Nanobody design against a small ubiquitin-related modifier

The target is the small ubiquitin-related modifier from Glomeraceae: MAFDDQSSSQIIRTDAVDPFISLRVIGNDRNEMTFRVKKTKPLQKLMEIYSERNGLSIGTLRFLYDGFRIKNDDTPESLEMENGDAIDVMVEQTGGGF

The starting nanobody, numbered sequentially along its chain, was: QVQLQESGGGLVQPGGSLRLSCAASGSTSSNSLMGWYRQTPGNQRELVATINNGDIEIYADSLKGRFTISRENAENTVYLQMNSLKPEDTAIYYCKYVELLSGGNSIQYWGQGTQVTVSS

Co-folded model of the target and the binder:
């Protein structure tokens, strides 16, 4: 009894060492951008860069993954994110506007 | 206080490849973004790709998979590898350098642009 269904080439493993995942960051204006980030790094830098690029204070934005607010020390790894996952960006209410 | 030197533009056939480079000199910062924007006649300048010190890469959604950004921090040089080029990629490509400051402020510098033309 032999299981030999993998026509495995001798190419040694490239898929196990990619430290990055791709995340889709979707703004409230329907703008969508792809961030490629290291899985072990805090998402705080992603949030800061997004805020600077859009000319907004980070305190006016809320970043959501599966409806839960992303905290500064969360990483893609700690949130069990997968390639192609989305982060939704919402405007935080700061002054009683509608 | 930061100068940008772009190179690598030119004329290429559809399906071809080009590699743009941009070297930053002067009073550079380790807390910076470098990247590429492009502009076609009658349109606003649009993001192509941006990279920080190498932990984060950002791509416009329409371009992922064909373009790859990379950065050599010791040389303060950013590269854009453009593969599978299409006529709609024809544009002036601008290097941008952003020094990130505390409080969400930044100082921004632009290159002079390099023409990329994809035409048979």
């Amino acid at each position: 009894m032999a299981f030999d269904d993998q026509s495995s080439s001798q190419i040694i493993r490239t898929d196990a060492v990619d430290p990055f995942i791709s995340l889709r960051v979707i703004g409230n204006d329907r703008n969508e951008m792809t961030f490629r980030v290291k899985k072990t790094k805090p998402l705080q830098k992603l949030m800061e860069i997004y805020s600077e690029r859009n000319g907004l204070s980070i305190g006016t934005l809320r970043f959501l993954y599966d409806g839960f607010r992303i905290k500064n020390d969360d990483t893609p790894e700690s949130l069990e994110m997968e390639n192609g996952d989305a982060i939704d960006v919402m405007v935080e209410q700061t002054g009683g506007g509608f | 206080q930061v100068q940008l030197q772009e190179s690598g533009g030119g004329l290429v056939q559809p399906g071809g490849s080009l590699r743009l480079s941009c070297a930053a000199s002067g009073s550079t910062s380790s807390n910076s973004l470098m990247g590429w924007y492009r502009q076609t006649p009658g349109n606003q300048r649009e993001l192509v790709a941006t990279i920080n010190n190498g932990d984060i890469e950002i791509y416009a959604d329409s371009l992922k998979g064909r373009f790859t950004i990379s950065r050599e921090n010791a040389e303060n040089t950013v590269y854009l590898q453009m593969n599978s080029l299409k006529p709609e990629d024809t544009a002036i490509y601008y290097c941008k350098y952003v020094e990130l400051l505390s409080g969400g402020n930044s100082i921004q510098y632009w290159g002079q642009g390099t023409q990329v033309t994809v035409s048979s």

All structures here were computed, and every statement about binding is a prediction from the modelled interface, not a measurement.

Round 1. Y59E/Q108K produced a large predicted loss. In the parent, the backbone of binder Y59 in CDR2 hydrogen-bonded to that of target T34, while Q108 in CDR3 only grazed target E52. The variant had no reliable docked position, so neither change could be singled out. The starting design remained the parent.

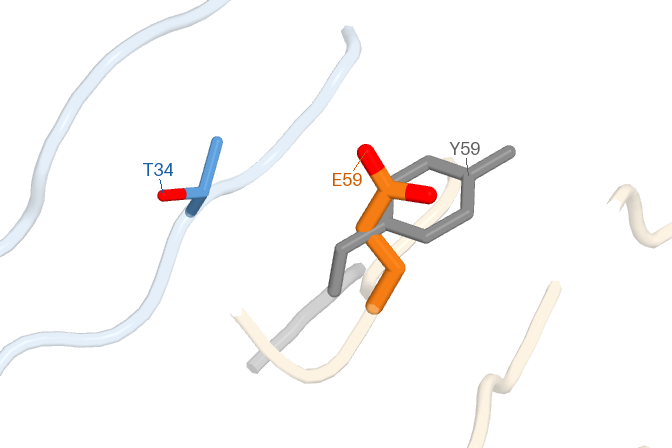
Y59E near target T34, with the old side chain gray, the new one orange and target residues blue. In every panel, a dashed line is a polar contact in that particular model; the text counts only contacts that most of the models share.

Round 2. S106N, in CDR3, was predicted to diminish binding sharply and was dropped. Serine and asparagine both lay against target E52 and hydrogen-bonded to it, so the contacts did not explain the loss.

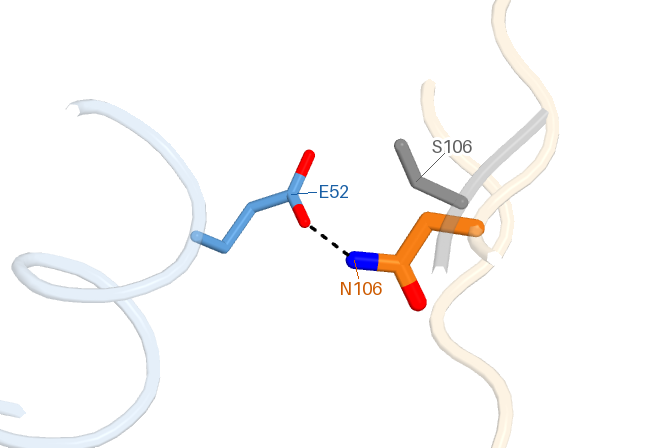
S106N beside target E52.

Round 3. V98N left predicted binding about the same. The CDR3 valine had scarcely reached target E52, whereas asparagine donated a hydrogen bond to it. An amide suits a carboxylate, but the bond brought no clear advantage here, and the parent was kept.

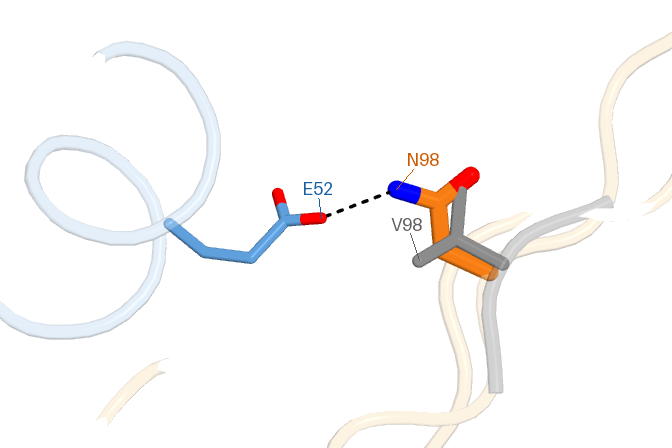
V98N beside target E52.

Round 4. N53L/D55G gave a far poorer predicted binder and was discarded. In CDR2, N53 had made no lasting contact, but D55 had held target K38 through a backbone hydrogen bond, packing and a salt bridge. Glycine cannot form that salt bridge, which may have contributed, although the variant could not be placed with confidence and the changes were not separated.

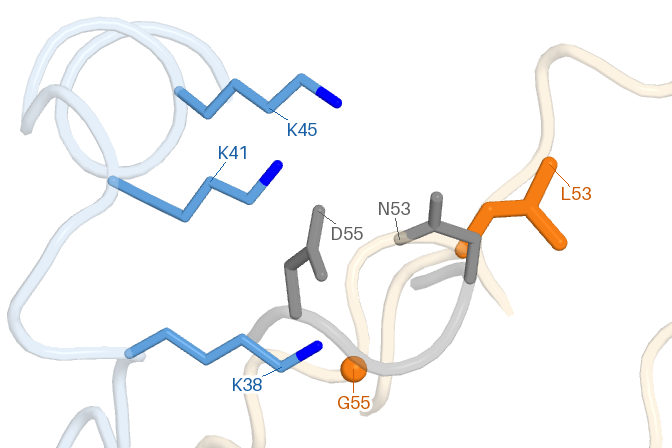
D55G and N53L laid onto the parent's pose, with target K38, K41 and K45.

Round 5. G54R/G104S brought a large predicted loss and was also set aside. Binder G54 in CDR2 had brushed target F20 and K38, and G104 in CDR3 had brushed target E52. An arginine near the target's lysines could be repelled, but without a dependable model of the complex, the cause remained uncertain.

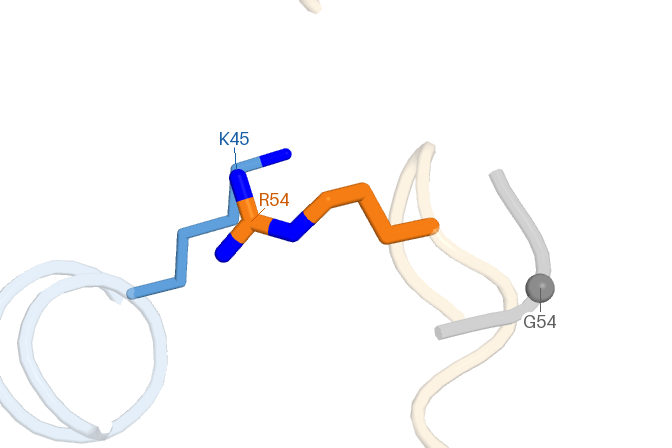
G54R laid onto the parent's pose, with target K45.

Round 6. D55F/L100I was predicted to diminish binding, and the parent stayed. F55 retained the backbone hydrogen bond to target K38 and lay against K38, K41 and K45, but gave up the salt bridge. In CDR3, L100 had packed against target E52, whereas I100 only skimmed E48 and I49. Either the missing charge or the looser CDR3 fit could have outweighed the ring's new packing.

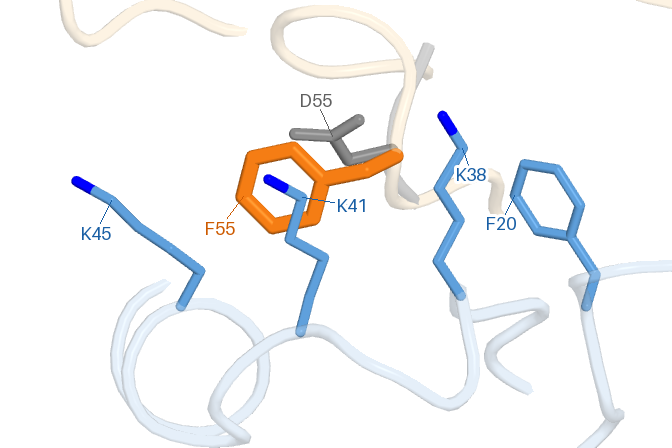
D55F among target F20, K38, K41 and K45.

Round 7. N52D/L101F was predicted to boost binding and became the parent. Binder N52 in CDR2 had hardly met target K45 and I49, but D52 packed against K45 and formed a salt bridge with it. Position 101 in CDR3 had no persistent contact as either residue. Elsewhere, binder G103 gained a backbone hydrogen bond to the target's I58, and binder D61 no longer lay close to the like charge of target E32. The new charge pair was a plausible source of the gain, though neither change was tested alone.

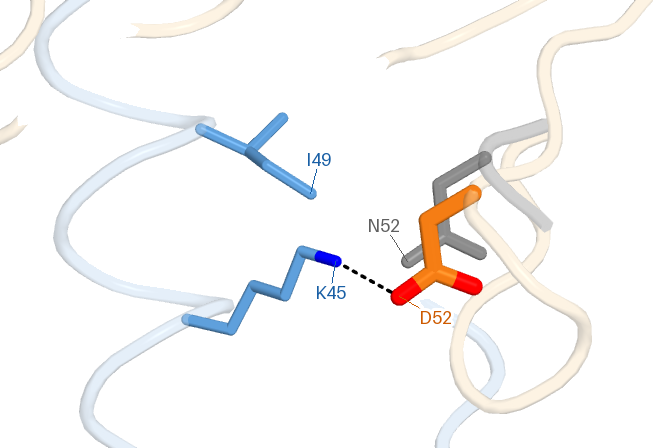
N52D beside target K45 and I49.

Round 8. G54D/I107L was a poorer predicted binder and was not kept. Where glycine had made only glancing contacts, D54 formed a salt bridge with target K45. However, binder D55 lost its backbone hydrogen bond, packing and salt bridge with target K38, and now rested on F20. Position 107 in CDR3 had no regular contact before or after. The loop appeared to have traded its hold on K38 for a less useful one on K45.

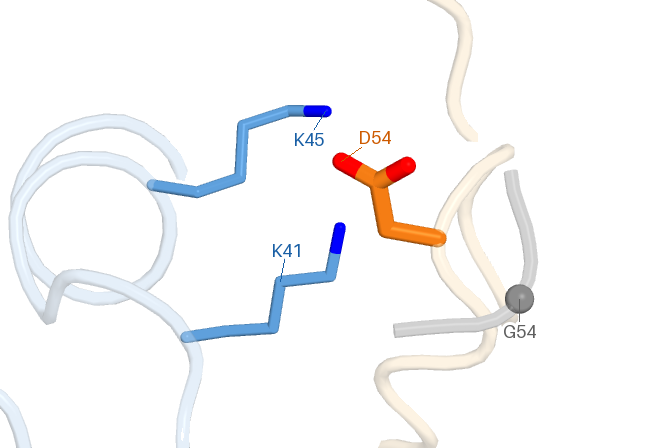
G54D beside target K41 and K45.

Round 9. G103P led to a predicted loss, leaving the parent in place. The CDR3 glycine's backbone hydrogen bond to target I58 disappeared, and proline made no steady contact instead. Binder L100 also came away from target E52, and binder D61 again approached target E32. Proline restricts the backbone and lacks an amide hydrogen, so it may have reshaped the loop.

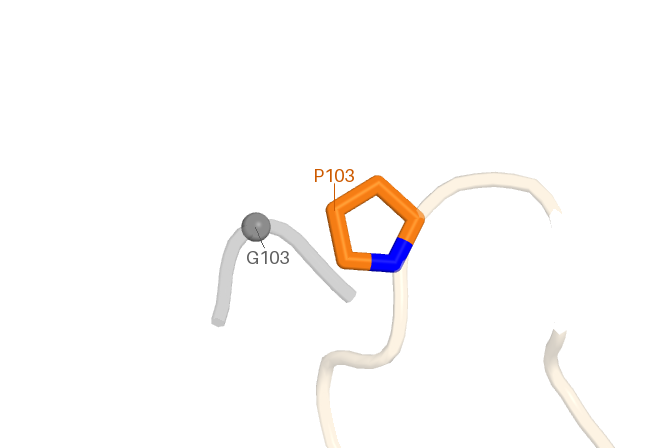
G103P with the old binder laid onto the new pose, and no target residue near enough to draw.

Round 10. G54D/I58L made little difference to predicted binding and was not adopted. In CDR2, binder I58 had packed against target F35, and L58 reached M33 as well. D54 again paired with target K45, while D55 again lost its backbone hydrogen bond and packing with target K38. A favorable change and an unfavorable one may have cancelled.

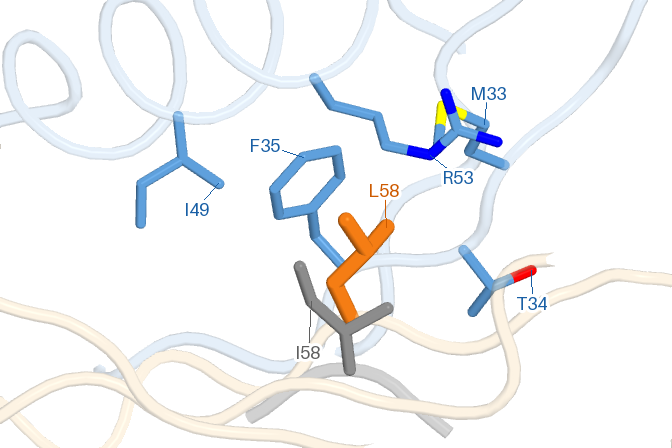
I58L with target M33, T34, F35, I49 and R53.

Round 11. I58L alone gave a predicted gain and became the parent. Leucine again extended the contact from target F35 to M33, its branching farther from the backbone apparently suiting this hydrophobic patch. Binder D55 added a salt bridge to target K41, while binder I56 and L100 gained packing against target K41 and K45, respectively. Comparison with round 10 indicated that G54D had offset the leucine's benefit.

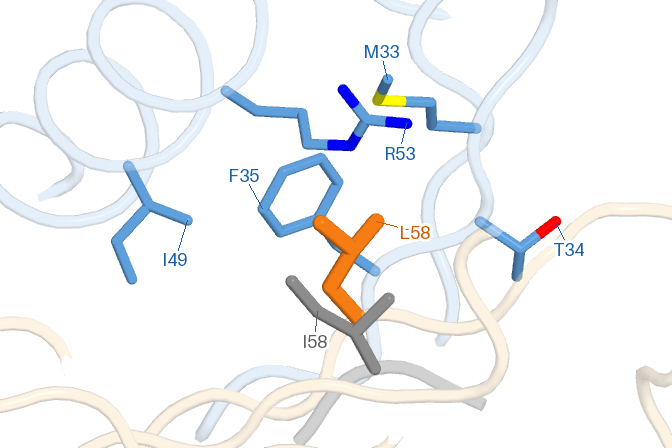
I58L as a single change, with target M33, T34, F35, I49 and R53.

Round 12. D52Y was predicted to diminish binding greatly and was rejected. Tyrosine packed against target K45 and I49 but could not reproduce the aspartate's salt bridge to K45. In CDR3, binder V98, L100 and G103 lost contacts with target E52, K45 and I58, respectively. The bulky ring may have disturbed the neighboring loop as well as removing a charge.

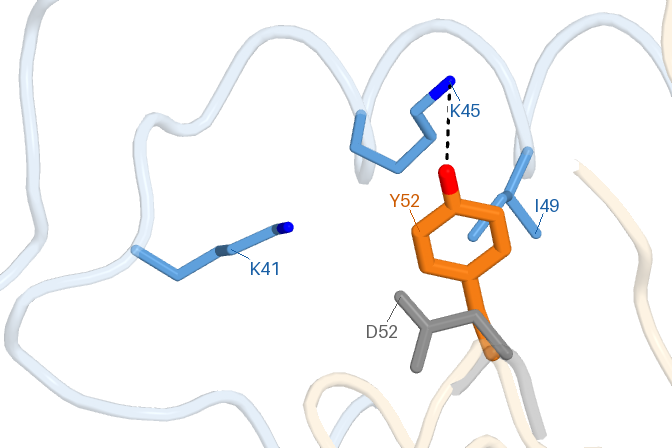
D52Y with target K41, K45 and I49.

Round 13. I56V left predicted binding essentially unchanged, so isoleucine stayed. This CDR2 residue sat between the target's strand and helix, against F35, V37, K41, K45, L46 and I49, and the shorter valine reached all but L46. The salt bridge from binder D52 to target K45 also vanished without evident cost, suggesting that its loss alone did not account for round 12.

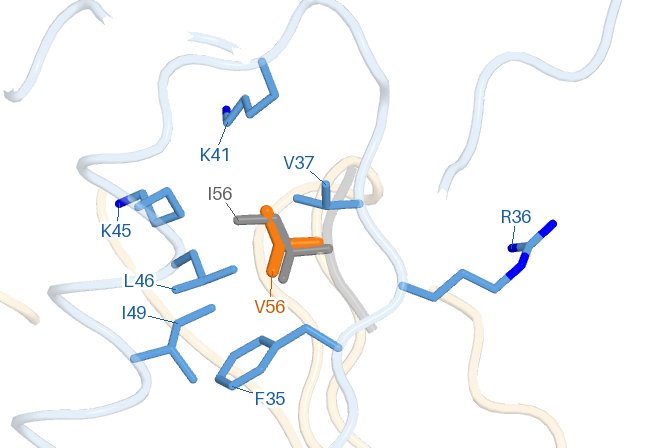
I56V among target F35, R36, V37, K41, K45, L46 and I49.

Round 14. V98N/I107A was a better predicted binder and became the parent. V98 had packed against target E52, whereas N98 hydrogen-bonded to both E52 and R53, as an amide can by both donating and accepting. Binder T50 gained a hydrogen bond and packing with target R53. Position 107 still had no steady contact, and the hydrogen bonds from binder N31, G103 and S106 were lost. Since V98N had been neutral in round 3, the gain may have depended on A107 or on the changes adopted in between.

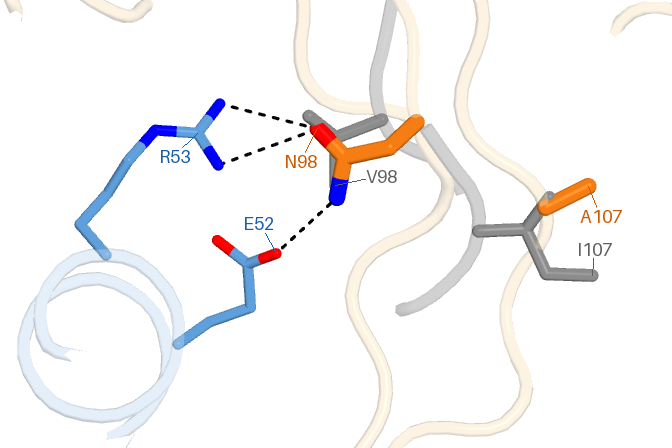
V98N and I107A, with target E52 and R53.

Round 15. With L33E/N53L came a large predicted loss, and the parent was retained. In CDR1, L33 had packed against target I49, while E33 formed a salt bridge with target R53 instead, and binder T50 lost its hold on that arginine. Binder N53 had grazed target K45, but L53 made no lasting contact. Giving up hydrophobic packing may have been costly, yet N53L had also been part of the large loss in round 4, so the blame could not be assigned.

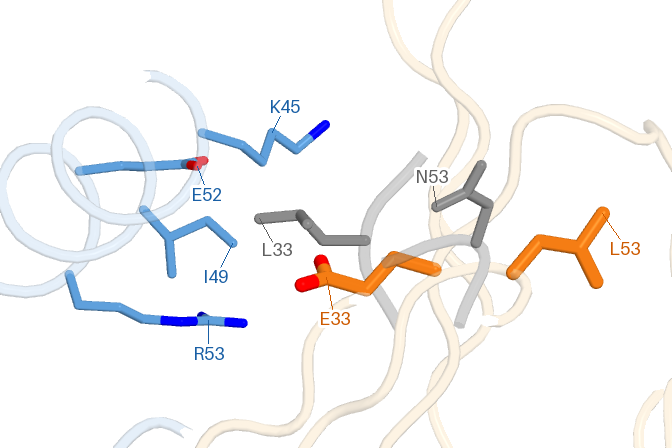
L33E and N53L, with target K45, I49, E52 and R53.

Round 16. D55R gave a much poorer predicted binder and was not carried forward. D55 had packed against target K38 and K41, formed salt bridges with both and hydrogen-bonded to the K38 backbone. Arginine lost all of this and only brushed target F20 and R36. Repulsion from the lysines was a likely cause, in keeping with the predicted losses of the glycine and phenylalanine variants, which also lacked the negative charge.

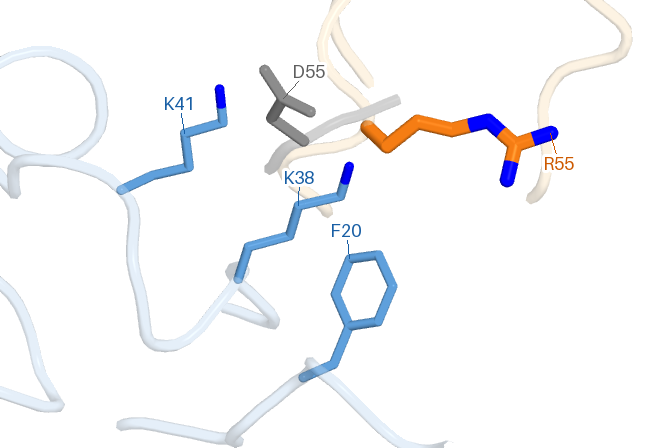
D55R with target F20, K38 and K41.

The best design came from round 14. It carried N52D/I58L/V98N/L101F/I107A and was a far better predicted binder than the start, with a confidently modelled interface: QVQLQESGGGLVQPGGSLRLSCAASGSTSSNSLMGWYRQTPGNQRELVATIDNGDIELYADSLKGRFTISRENAENTVYLQMNSLKPEDTAIYYCKYNELFSGGNSAQYWGQGTQVTVSS

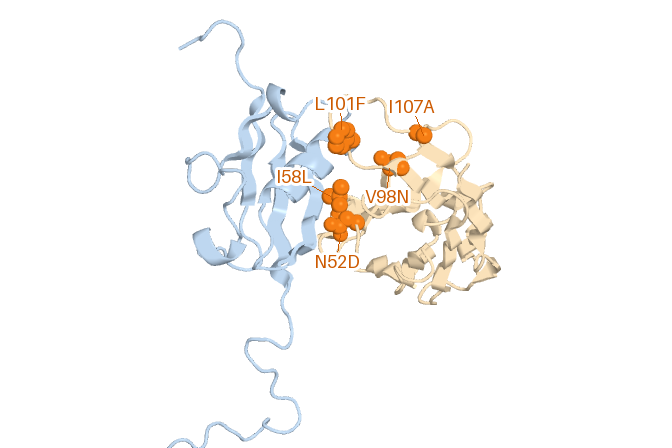
The final complex, with the target pale blue, the binder pale orange and the side chains that differ from the start as orange spheres.

Against this target, the predictions favor a CDR2 that runs along the exposed strand, with binder D55, E57 and Y59 making backbone hydrogen bonds to target K38, R36 and T34. They favor acidic side chains facing the basic residues: D55 for target K38 and K41, E57 for R36 and D52 for K45. Aliphatic residues suit the hydrophobic surface, with isoleucine or valine at binder position 56, leucine at 58 against target M33 and F35, and L33 and L100 on the helix around target I49. Neutral polar side chains suit the helix end, where binder Y37, T50 and N98 bonded to target R53, and N98 also to E52.

The predictions disfavor a positive charge at binder position 55, tyrosine at 52, proline at 103 and asparagine at 106. They also argue against an extra aspartate at 54, whose salt bridge came with a weaker hold on target K38.